User: How can a nanobody grip a surface where greasy leucines lie among charged side chains, covering the former without stranding the latter away from water? The target is the bacterial UPF0102 protein FXF47_03565.

Target sequence: MKNNQDKGSAGEKKALEYLKKNDYKIIDTNFNSKFGEIDIIAEKGENLVFVEVKYRKGNSYGSPLEAITRKKQRTIIKVSRYYLLLNGEKYLKYYIRYDVIGIKGNNLEHIKGAFYE

Starting nanobody: QVQLQESGGGLVQAGGSLRLSCAASGNIGIIVAAGWYRQAPGKEREFVASINGFGSTTYADSVKGRFTISRDNAKNTVYLQMNSLKPEDTAVYYCAVRVFGSSPRGAPQSYWGQGTQVTVSS

Co-folded model of the target and the binder:
């Protein structure tokens, strides 16, 4: 029997491969704090990007952004601010961006700048 | 909404010292991270030093051991102590800071000063 963790891990692997193929440098994966977790942290150009990966069932419709609650958005932002307190000196000239990658079967949708602080 | 003013530059002989200051004003809140960059004429702006919200520092190899970044949160000011200066350190020095709650909604970014000239004569 497969569980949600197995599907989530496969989704994160697909998201990582997609980002690398699209010239993103992967900075960290599964960044944890007491406030929550960020799935992928990456950079491209002068953008430091915090990515939420959503695994969607094969018959789902609509944007992966609709699958992420306002509470989850606030959590991701809060965790990213903590990350920046620890590491922000490295990224002073970078823009901060929050992205969502939705994975449904073999299809991948990348929403850049999906939400903001 | 945040303005940065660098000061402390000038002309100094090789081997000398200068201390740059970067005073932040406006809707500051908390300085999350700060740093110094420099740009010589005809060259790209390059990283010099940075300090995070917990006081951890990072330096470019070319200045390590000679330059020290620090911050005074009560004064919202960031400093760069430059010792053992070399002619190669000649540049316009820019400070940058990232603050919480100072950016317009949906556009988080660092703020930059207008720069202060440092000239090191041989």
């Amino acid at each position: 029997m497969k569980n949600n963790q197995d599907k989530g891990s496969a989704g994160e692997k697909k998201a990582l491969e997609y980002l690398k193929k699209n010239d993103y440098k992967i900075i960290d994966t599964n960044f944890n704090s007491k406030f929550g977790e960020i799935d992928i942290i990456a950079e491209k150009g002068e953008n430091l990007v915090f990515v939420e990966v959503k695994y969607r069932k094969g018959n789902s419709y609509g944007s992966p952004l609709e699958a992420i609650t306002r509470k989850k958005q606030r959590t991701i932002i809060k965790v990213s601010r903590y990350y920046l307190l620890l590491n922000g000196e490295k990224y002073l000239k970078y823009y901060i961006r929050y992205d969502v990658i939705g994975i449904k079967g073999n299809n991948l949708e990348h929403i850049k700048g999906a939400f903001y602080e | 909404q945040v303005q940065l003013q660098e000061s402390g530059g000038g002309l100094v002989q090789a081997g000398g010292s200068l201390r740059l200051s970067c005073a932040a004003s406006g809707n500051i809140g908390i300085i999350v991270a700060a740093g110094w960059y420099r740009q010589a004429p005809g060259k790209e702006r390059e990283f010099v030093a940075s300090i995070n919200g917990f006081g951890s520092t990072t330096y470019a190899d070319s200045v390590k051991g000679r330059f020290t970044i620090s911050r005074d949160n009560a004064k919202n000011t960031v400093y760069l102590q430059m010792n053992s200066l070399k002619p190669e350190d000649t540049a316009v020095y820019y400070c940058a800071v990232r603050v919480f709650g100072s950016s317009p909604r949906g556009a988080p970014q660092s703020y930059w000063g207008q720069g202060t000239q440092v000239t090191v004569s041989s």

Reply: It has to match both shape and polarity. All structures and binding outcomes here are computational estimates, with no measurement behind them. Numbering runs sequentially along each chain, not by an antibody scheme. Each round compares a substitution with the parent, meaning the best design so far.

User: What does p.Phe100Gln do in the binder's CDR3, where phenylalanine rests against target Arg81 and Leu85?

Reply: Predicted binding is about the same, so the parent stays. Glutamine keeps the Arg81 contact but loses Leu85, suggesting that the ring is dispensable in this parent.

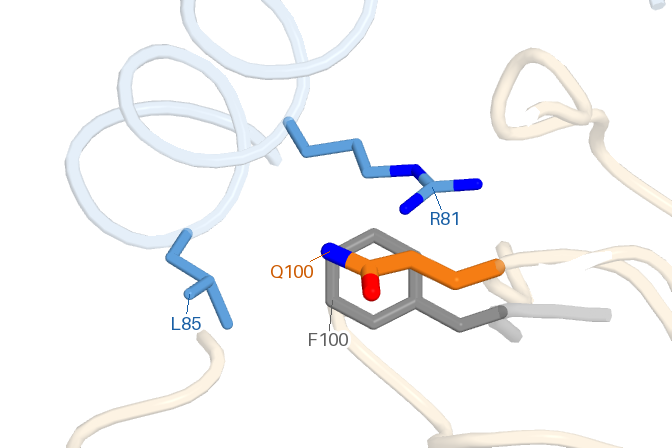
The p.Phe100Gln substitution, with the old side chain gray, the new one orange, and target Arg81 and Leu85 blue. Here and below, any dashes link polar atoms that lie close in one sampled model; the text counts only contacts that most of the models share.

User: And p.Arg98Ser? This CDR3 arginine touches target Ile96 and hydrogen-bonds to the backbone of Tyr91 and Tyr94.

Reply: It is predicted to impair binding, and arginine stays. No reliable pose emerges, so the new contacts are unknown. Serine may be too small to fill the space.

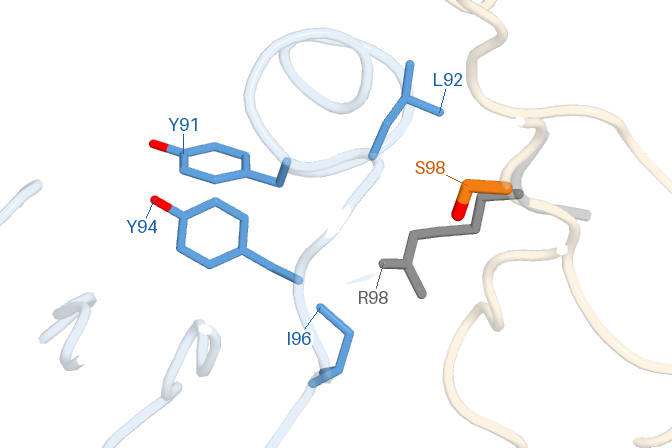
The p.Arg98Ser site with target Tyr91, Leu92, Tyr94 and Ile96.

User: What about p.Ala34Phe in CDR1, where alanine only grazes target Leu92?

Reply: The modelled interface is no better or worse, and the parent stands. The ring also just grazes Leu92. Binder Phe100 gains target Leu84, while binder Ala33 and Phe54 lose target Gly88 and Leu86, respectively, so the shifts may cancel.

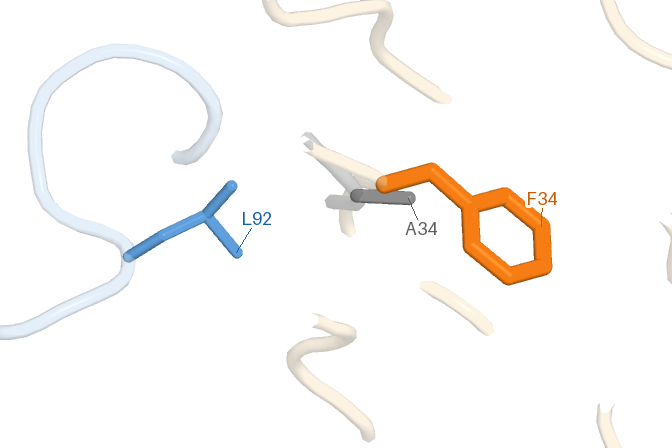
The p.Ala34Phe site beside target Leu92.

User: Next door, binder Ala33 sits against target Gly88, Glu89 and Leu92. How does p.Ala33Val fare?

Reply: Predicted binding is weaker, so alanine remains. There is no trustworthy pose to inspect, but a branched side chain may be too bulky so close to the target helix.

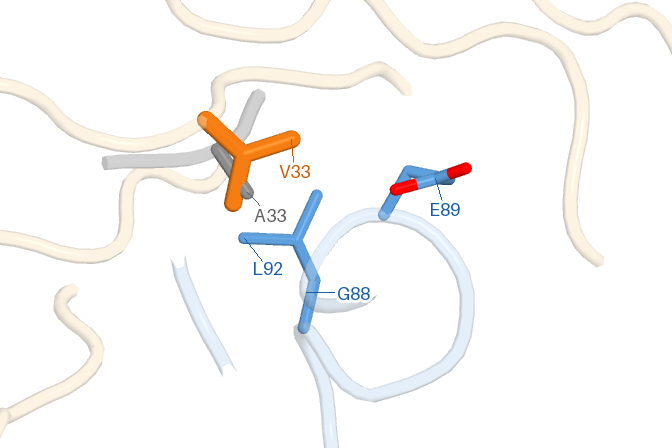
The p.Ala33Val site with target Gly88, Glu89 and Leu92.

User: In CDR2, Phe54 lies on target Leu85 and Leu86. What follows from p.Phe54Lys?

Reply: Predicted binding hardly changes, and the parent is kept. Lysine touches only Leu86, and binder Phe100 also loses target Leu85. Lysine's long hydrocarbon stem may partly stand in for the ring.

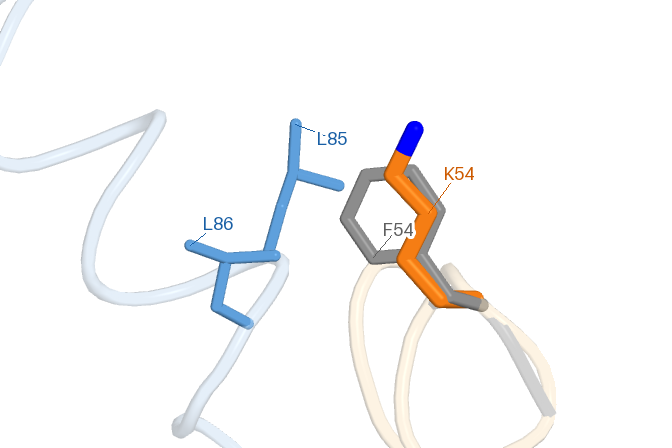
The p.Phe54Lys site with target Leu85 and Leu86.

User: CDR2's Gly53 makes a backbone-to-backbone hydrogen bond with target Leu85. What about p.Gly53Phe?

Reply: The modelled interface improves, and this becomes the parent. Phenylalanine lies against Leu85 in place of the hydrogen bond, and binder framework Tyr37 gains contact with target Lys93. Covering the leucine probably repays the lost bond.

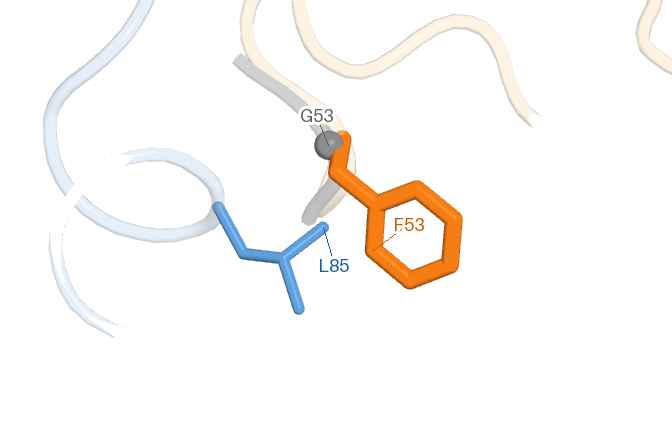
The p.Gly53Phe site beside target Leu85.

User: And p.Ala107Ser in CDR3, where alanine brushes target Tyr95?

Reply: There is no clear predicted gain or loss, so alanine stays. Serine brushes target Glu117 instead, and its hydroxyl apparently finds little to do.

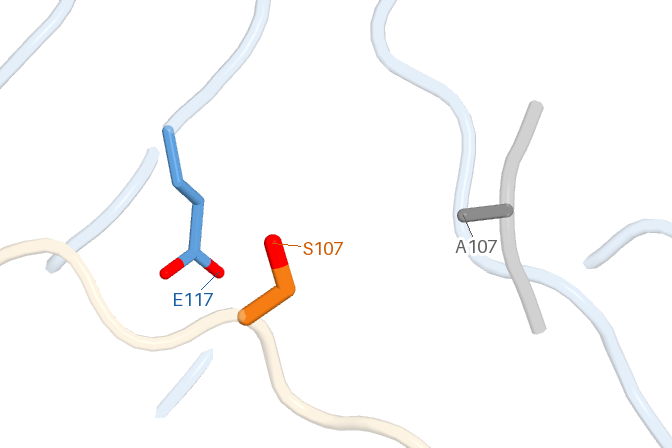
The p.Ala107Ser site near target Glu117, with the old binder overlaid on the new pose.

User: CDR1's Val32 contacts target Leu84 and Leu85. What does p.Val32Ala do?

Reply: It is predicted to improve binding and is carried forward. Alanine scarcely reaches either leucine, but binder Phe100 now meets target Leu84. Trimming this side chain may give that ring room to settle.

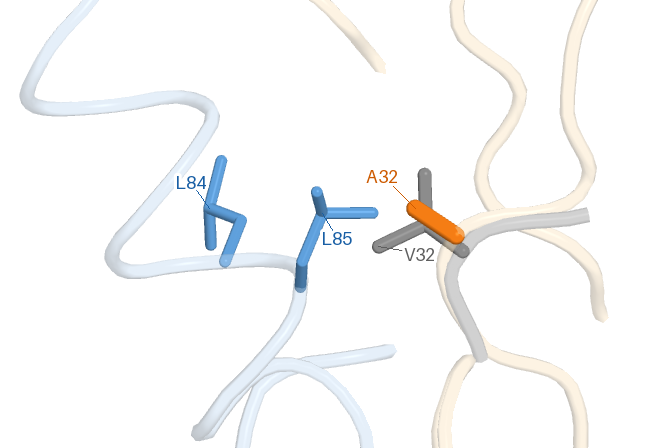
The p.Val32Ala site with target Leu84 and Leu85.

User: How about p.Pro104Thr? This CDR3 proline rests on target Arg81 and Glu117.

Reply: Predicted binding holds level, and the parent is unchanged. Threonine only skims both residues, which suggests that the proline's contacts contribute little.

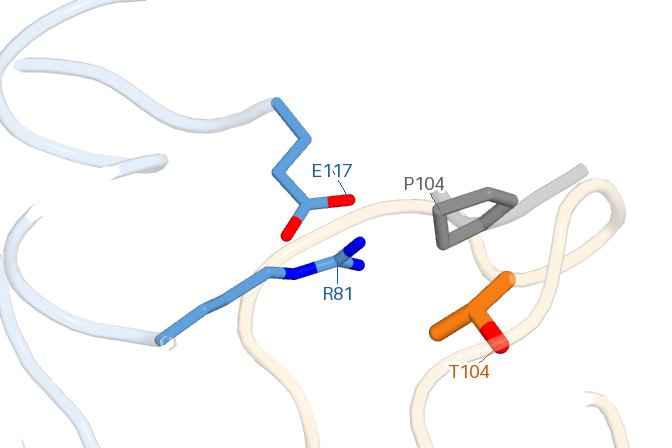
The p.Pro104Thr site with target Arg81 and Glu117.

User: Binder Ala32 now makes only glancing contact with target Leu84 and Leu85. What happens with p.Ala32Leu?

Reply: The predicted loss is large, so alanine stays. Leucine reaches Leu85, and the backbone of binder Gly106 hydrogen-bonds to target Arg81. However, binder Phe100 loses target Leu84, and binder Ala107 loses target Ile96. The added bulk seems to displace CDR3.

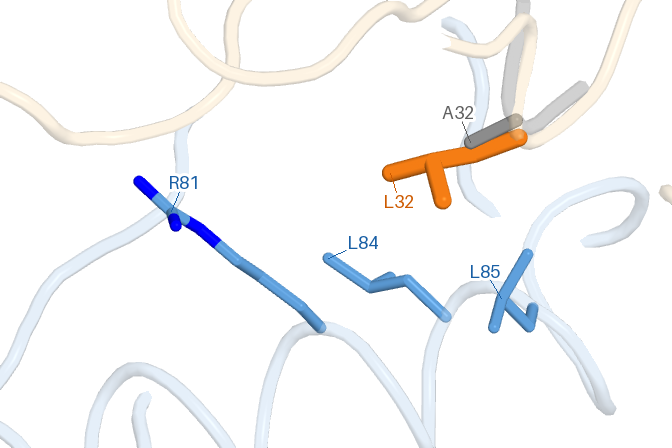
The p.Ala32Leu site with target Arg81, Leu84 and Leu85.

User: CDR2's Asn52 touches target Glu89 and hydrogen-bonds to the backbone of Leu86. What comes of p.Asn52Lys?

Reply: The modelled interface deteriorates sharply, and asparagine is retained. Lysine forms a salt bridge with Glu89, but the Leu86 bond disappears. Binder Ser50 also loses its bond to the Glu89 backbone, and binder Phe54 leaves target Leu85 and Leu86. A charge pair probably cannot make up for that lost close fit.

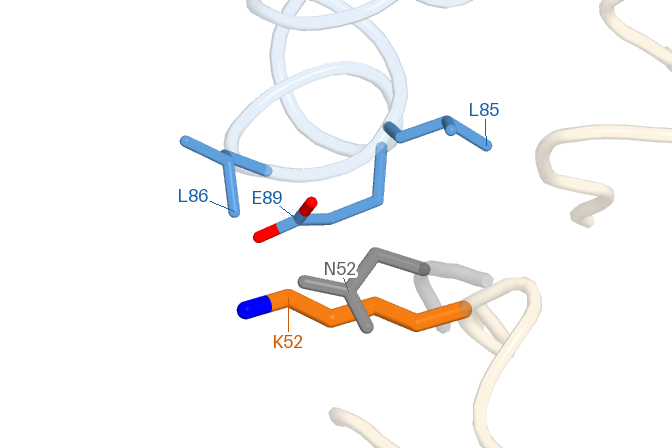
The p.Asn52Lys site with target Leu85, Leu86 and Glu89.

User: What about p.Ala33Leu? In this parent, the CDR1 alanine contacts target Gly88 and Leu92.

Reply: Predicted binding is much weaker, and the parent stands. Leucine keeps those contacts and adds target Glu89, while binder Ala96 meets target Leu92. Yet binder Ser50 and Asn52 lose their hydrogen bonds to the target backbone, and Asn52 parts from Glu89. Bulk here may pry CDR2 away, which would fit the valine result too.

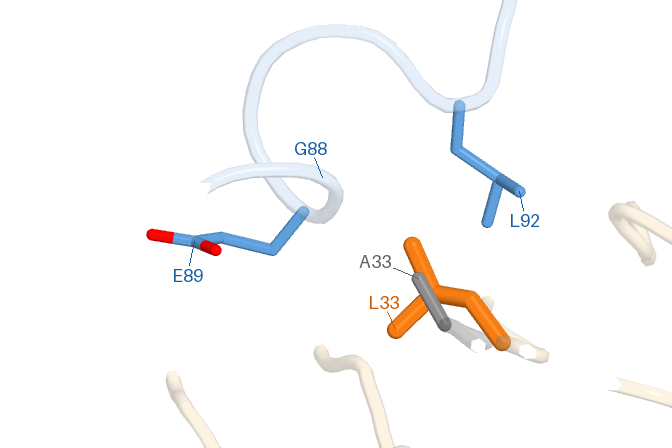
The p.Ala33Leu site with target Gly88, Glu89 and Leu92.

User: Binder Arg98 currently touches target Leu84 and Ile96 and bonds to the backbone of Tyr91 and Tyr94. How does p.Arg98Leu fare?

Reply: It brings a predicted gain and becomes the parent. Leucine gives up those bonds and nestles against target Leu84 and Gly88, while binder Pro108 gains target Leu84 and Tyr98. Binder Ala33 and Ala107 lose target Leu92 and Ile96, respectively, binder Ser50 loses its bond to target Glu89, and binder Arg105 nears the like-charged target Arg70. Better nonpolar packing, which serine could not supply, plausibly outweighs these costs.

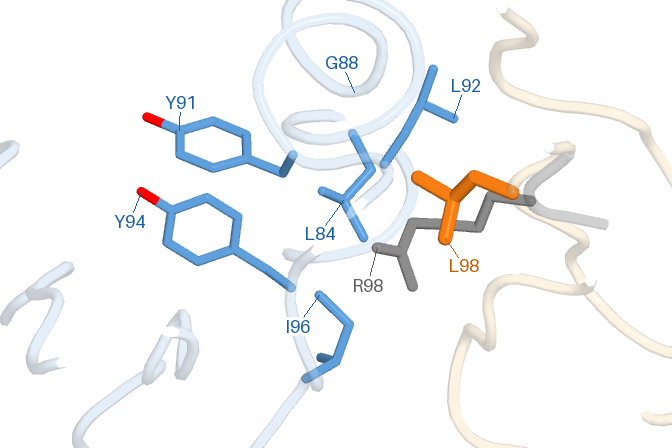
The p.Arg98Leu site with target Leu84, Gly88, Tyr91, Leu92, Tyr94 and Ile96.

User: And p.Val97Asn in CDR3, where valine lightly touches target Leu92?

Reply: Predicted binding is essentially unchanged, so valine stays. Asparagine touches Leu92 just as lightly, probably leaving it little influence. Binder Arg105 is no longer close to target Arg70, with no evident benefit.

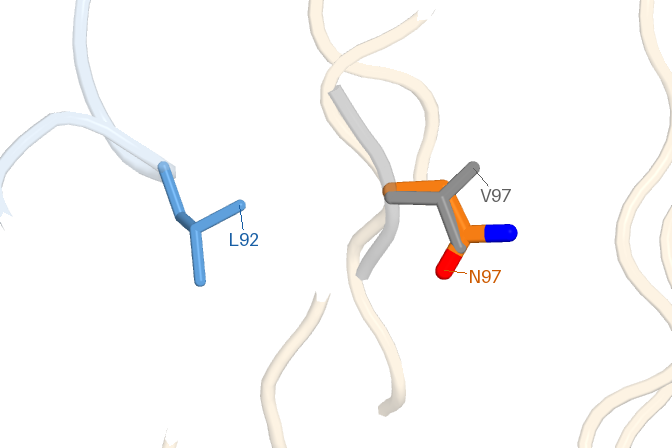
The p.Val97Asn site beside target Leu92.

User: With binder Leu98 against target Leu84 and Gly88, what does p.Leu98Phe do?

Reply: It is predicted to impair binding severely, and leucine remains. The ring keeps both contacts and adds target Ile96, but binder Pro108 loses target Tyr98, and binder Arg105 moves away from target Arg70. A broad, rigid ring may distort CDR3 where leucine or flexible arginine can fit.

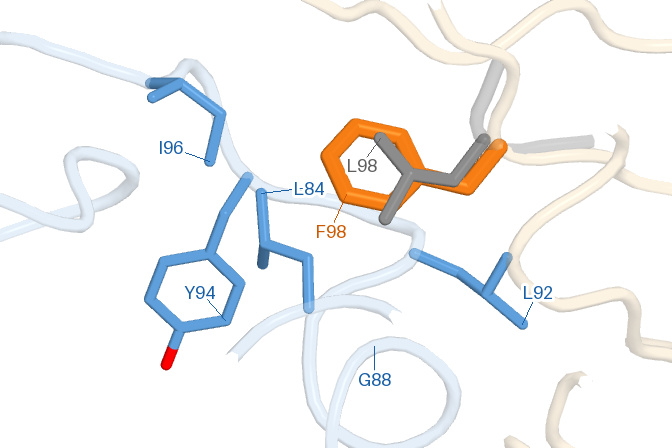
The p.Leu98Phe site with target Leu84, Gly88, Leu92, Tyr94 and Ile96.

User: What about p.Ala32Tyr, at the CDR1 alanine that skims target Leu84 and Leu85?

Reply: Predicted binding is far weaker, so the parent is kept. Tyrosine contacts target Arg81, Leu84 and Leu85, but binder Phe100 loses both leucines, and binder Arg105 shifts from target Arg70. Like leucine here, tyrosine appears to compete with CDR3 for space.

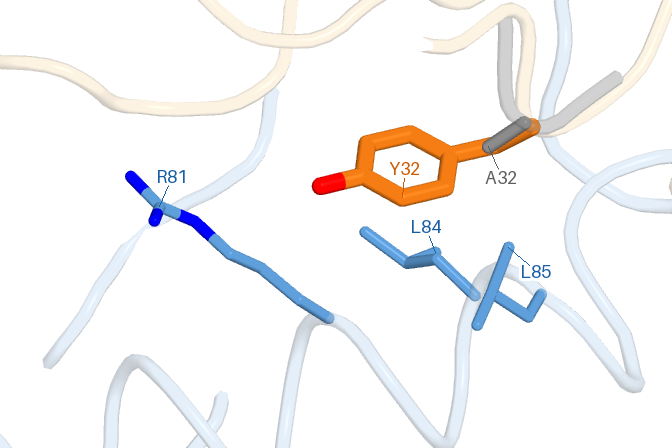
The p.Ala32Tyr site with target Arg81, Leu84 and Leu85.

User: Which design comes out best overall?

Reply: The one carrying p.Val32Ala + p.Gly53Phe + p.Arg98Leu. Its predicted binding is far stronger than the starting nanobody's, and its interface is modelled with confidence.

Final sequence: QVQLQESGGGLVQAGGSLRLSCAASGNIGIIAAAGWYRQAPGKEREFVASINFFGSTTYADSVKGRFTISRDNAKNTVYLQMNSLKPEDTAVYYCAVLVFGSSPRGAPQSYWGQGTQVTVSS

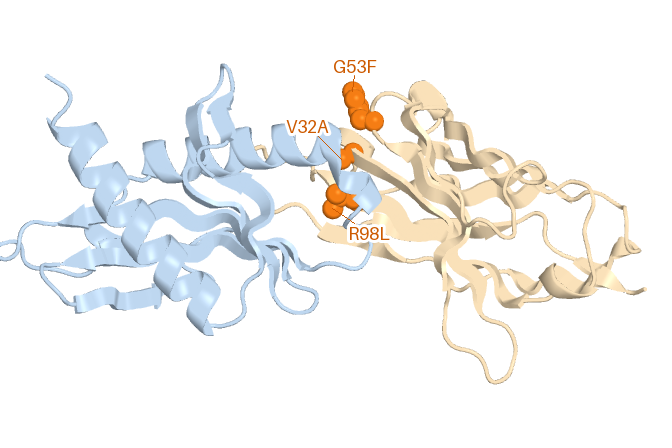
The whole final complex, with the target pale blue, the binder pale orange and the substituted side chains as orange spheres.

User: So what does this target want from a binder?

Reply: The predictions favor close nonpolar cover of the target helix bearing Leu84, Leu85, Leu86 and Gly88, supplied by binder Phe53, Phe54, Leu98 and Phe100. A ring at 53 and a medium-sized aliphatic side chain at 98 each bring a predicted gain, whereas 54 tolerates lysine and 100 tolerates glutamine in the starting design.

Around that patch, binder Pro108 meets target Leu84, Ile96 and Tyr98, and framework Tyr37 and Trp112 lie against target Lys93. Binder Asn52 and Ser110 hydrogen-bond to the target backbone, while the CDR3 backbone bonds to target Arg81.

The predictions also favor small alanines at binder positions 32 and 33 and a short, polar asparagine at 52. They argue against bulk at 32 or 33, lysine at 52, and serine or phenylalanine at 98. A new contact, even a salt bridge, can come with a predicted loss when neighboring residues give up theirs.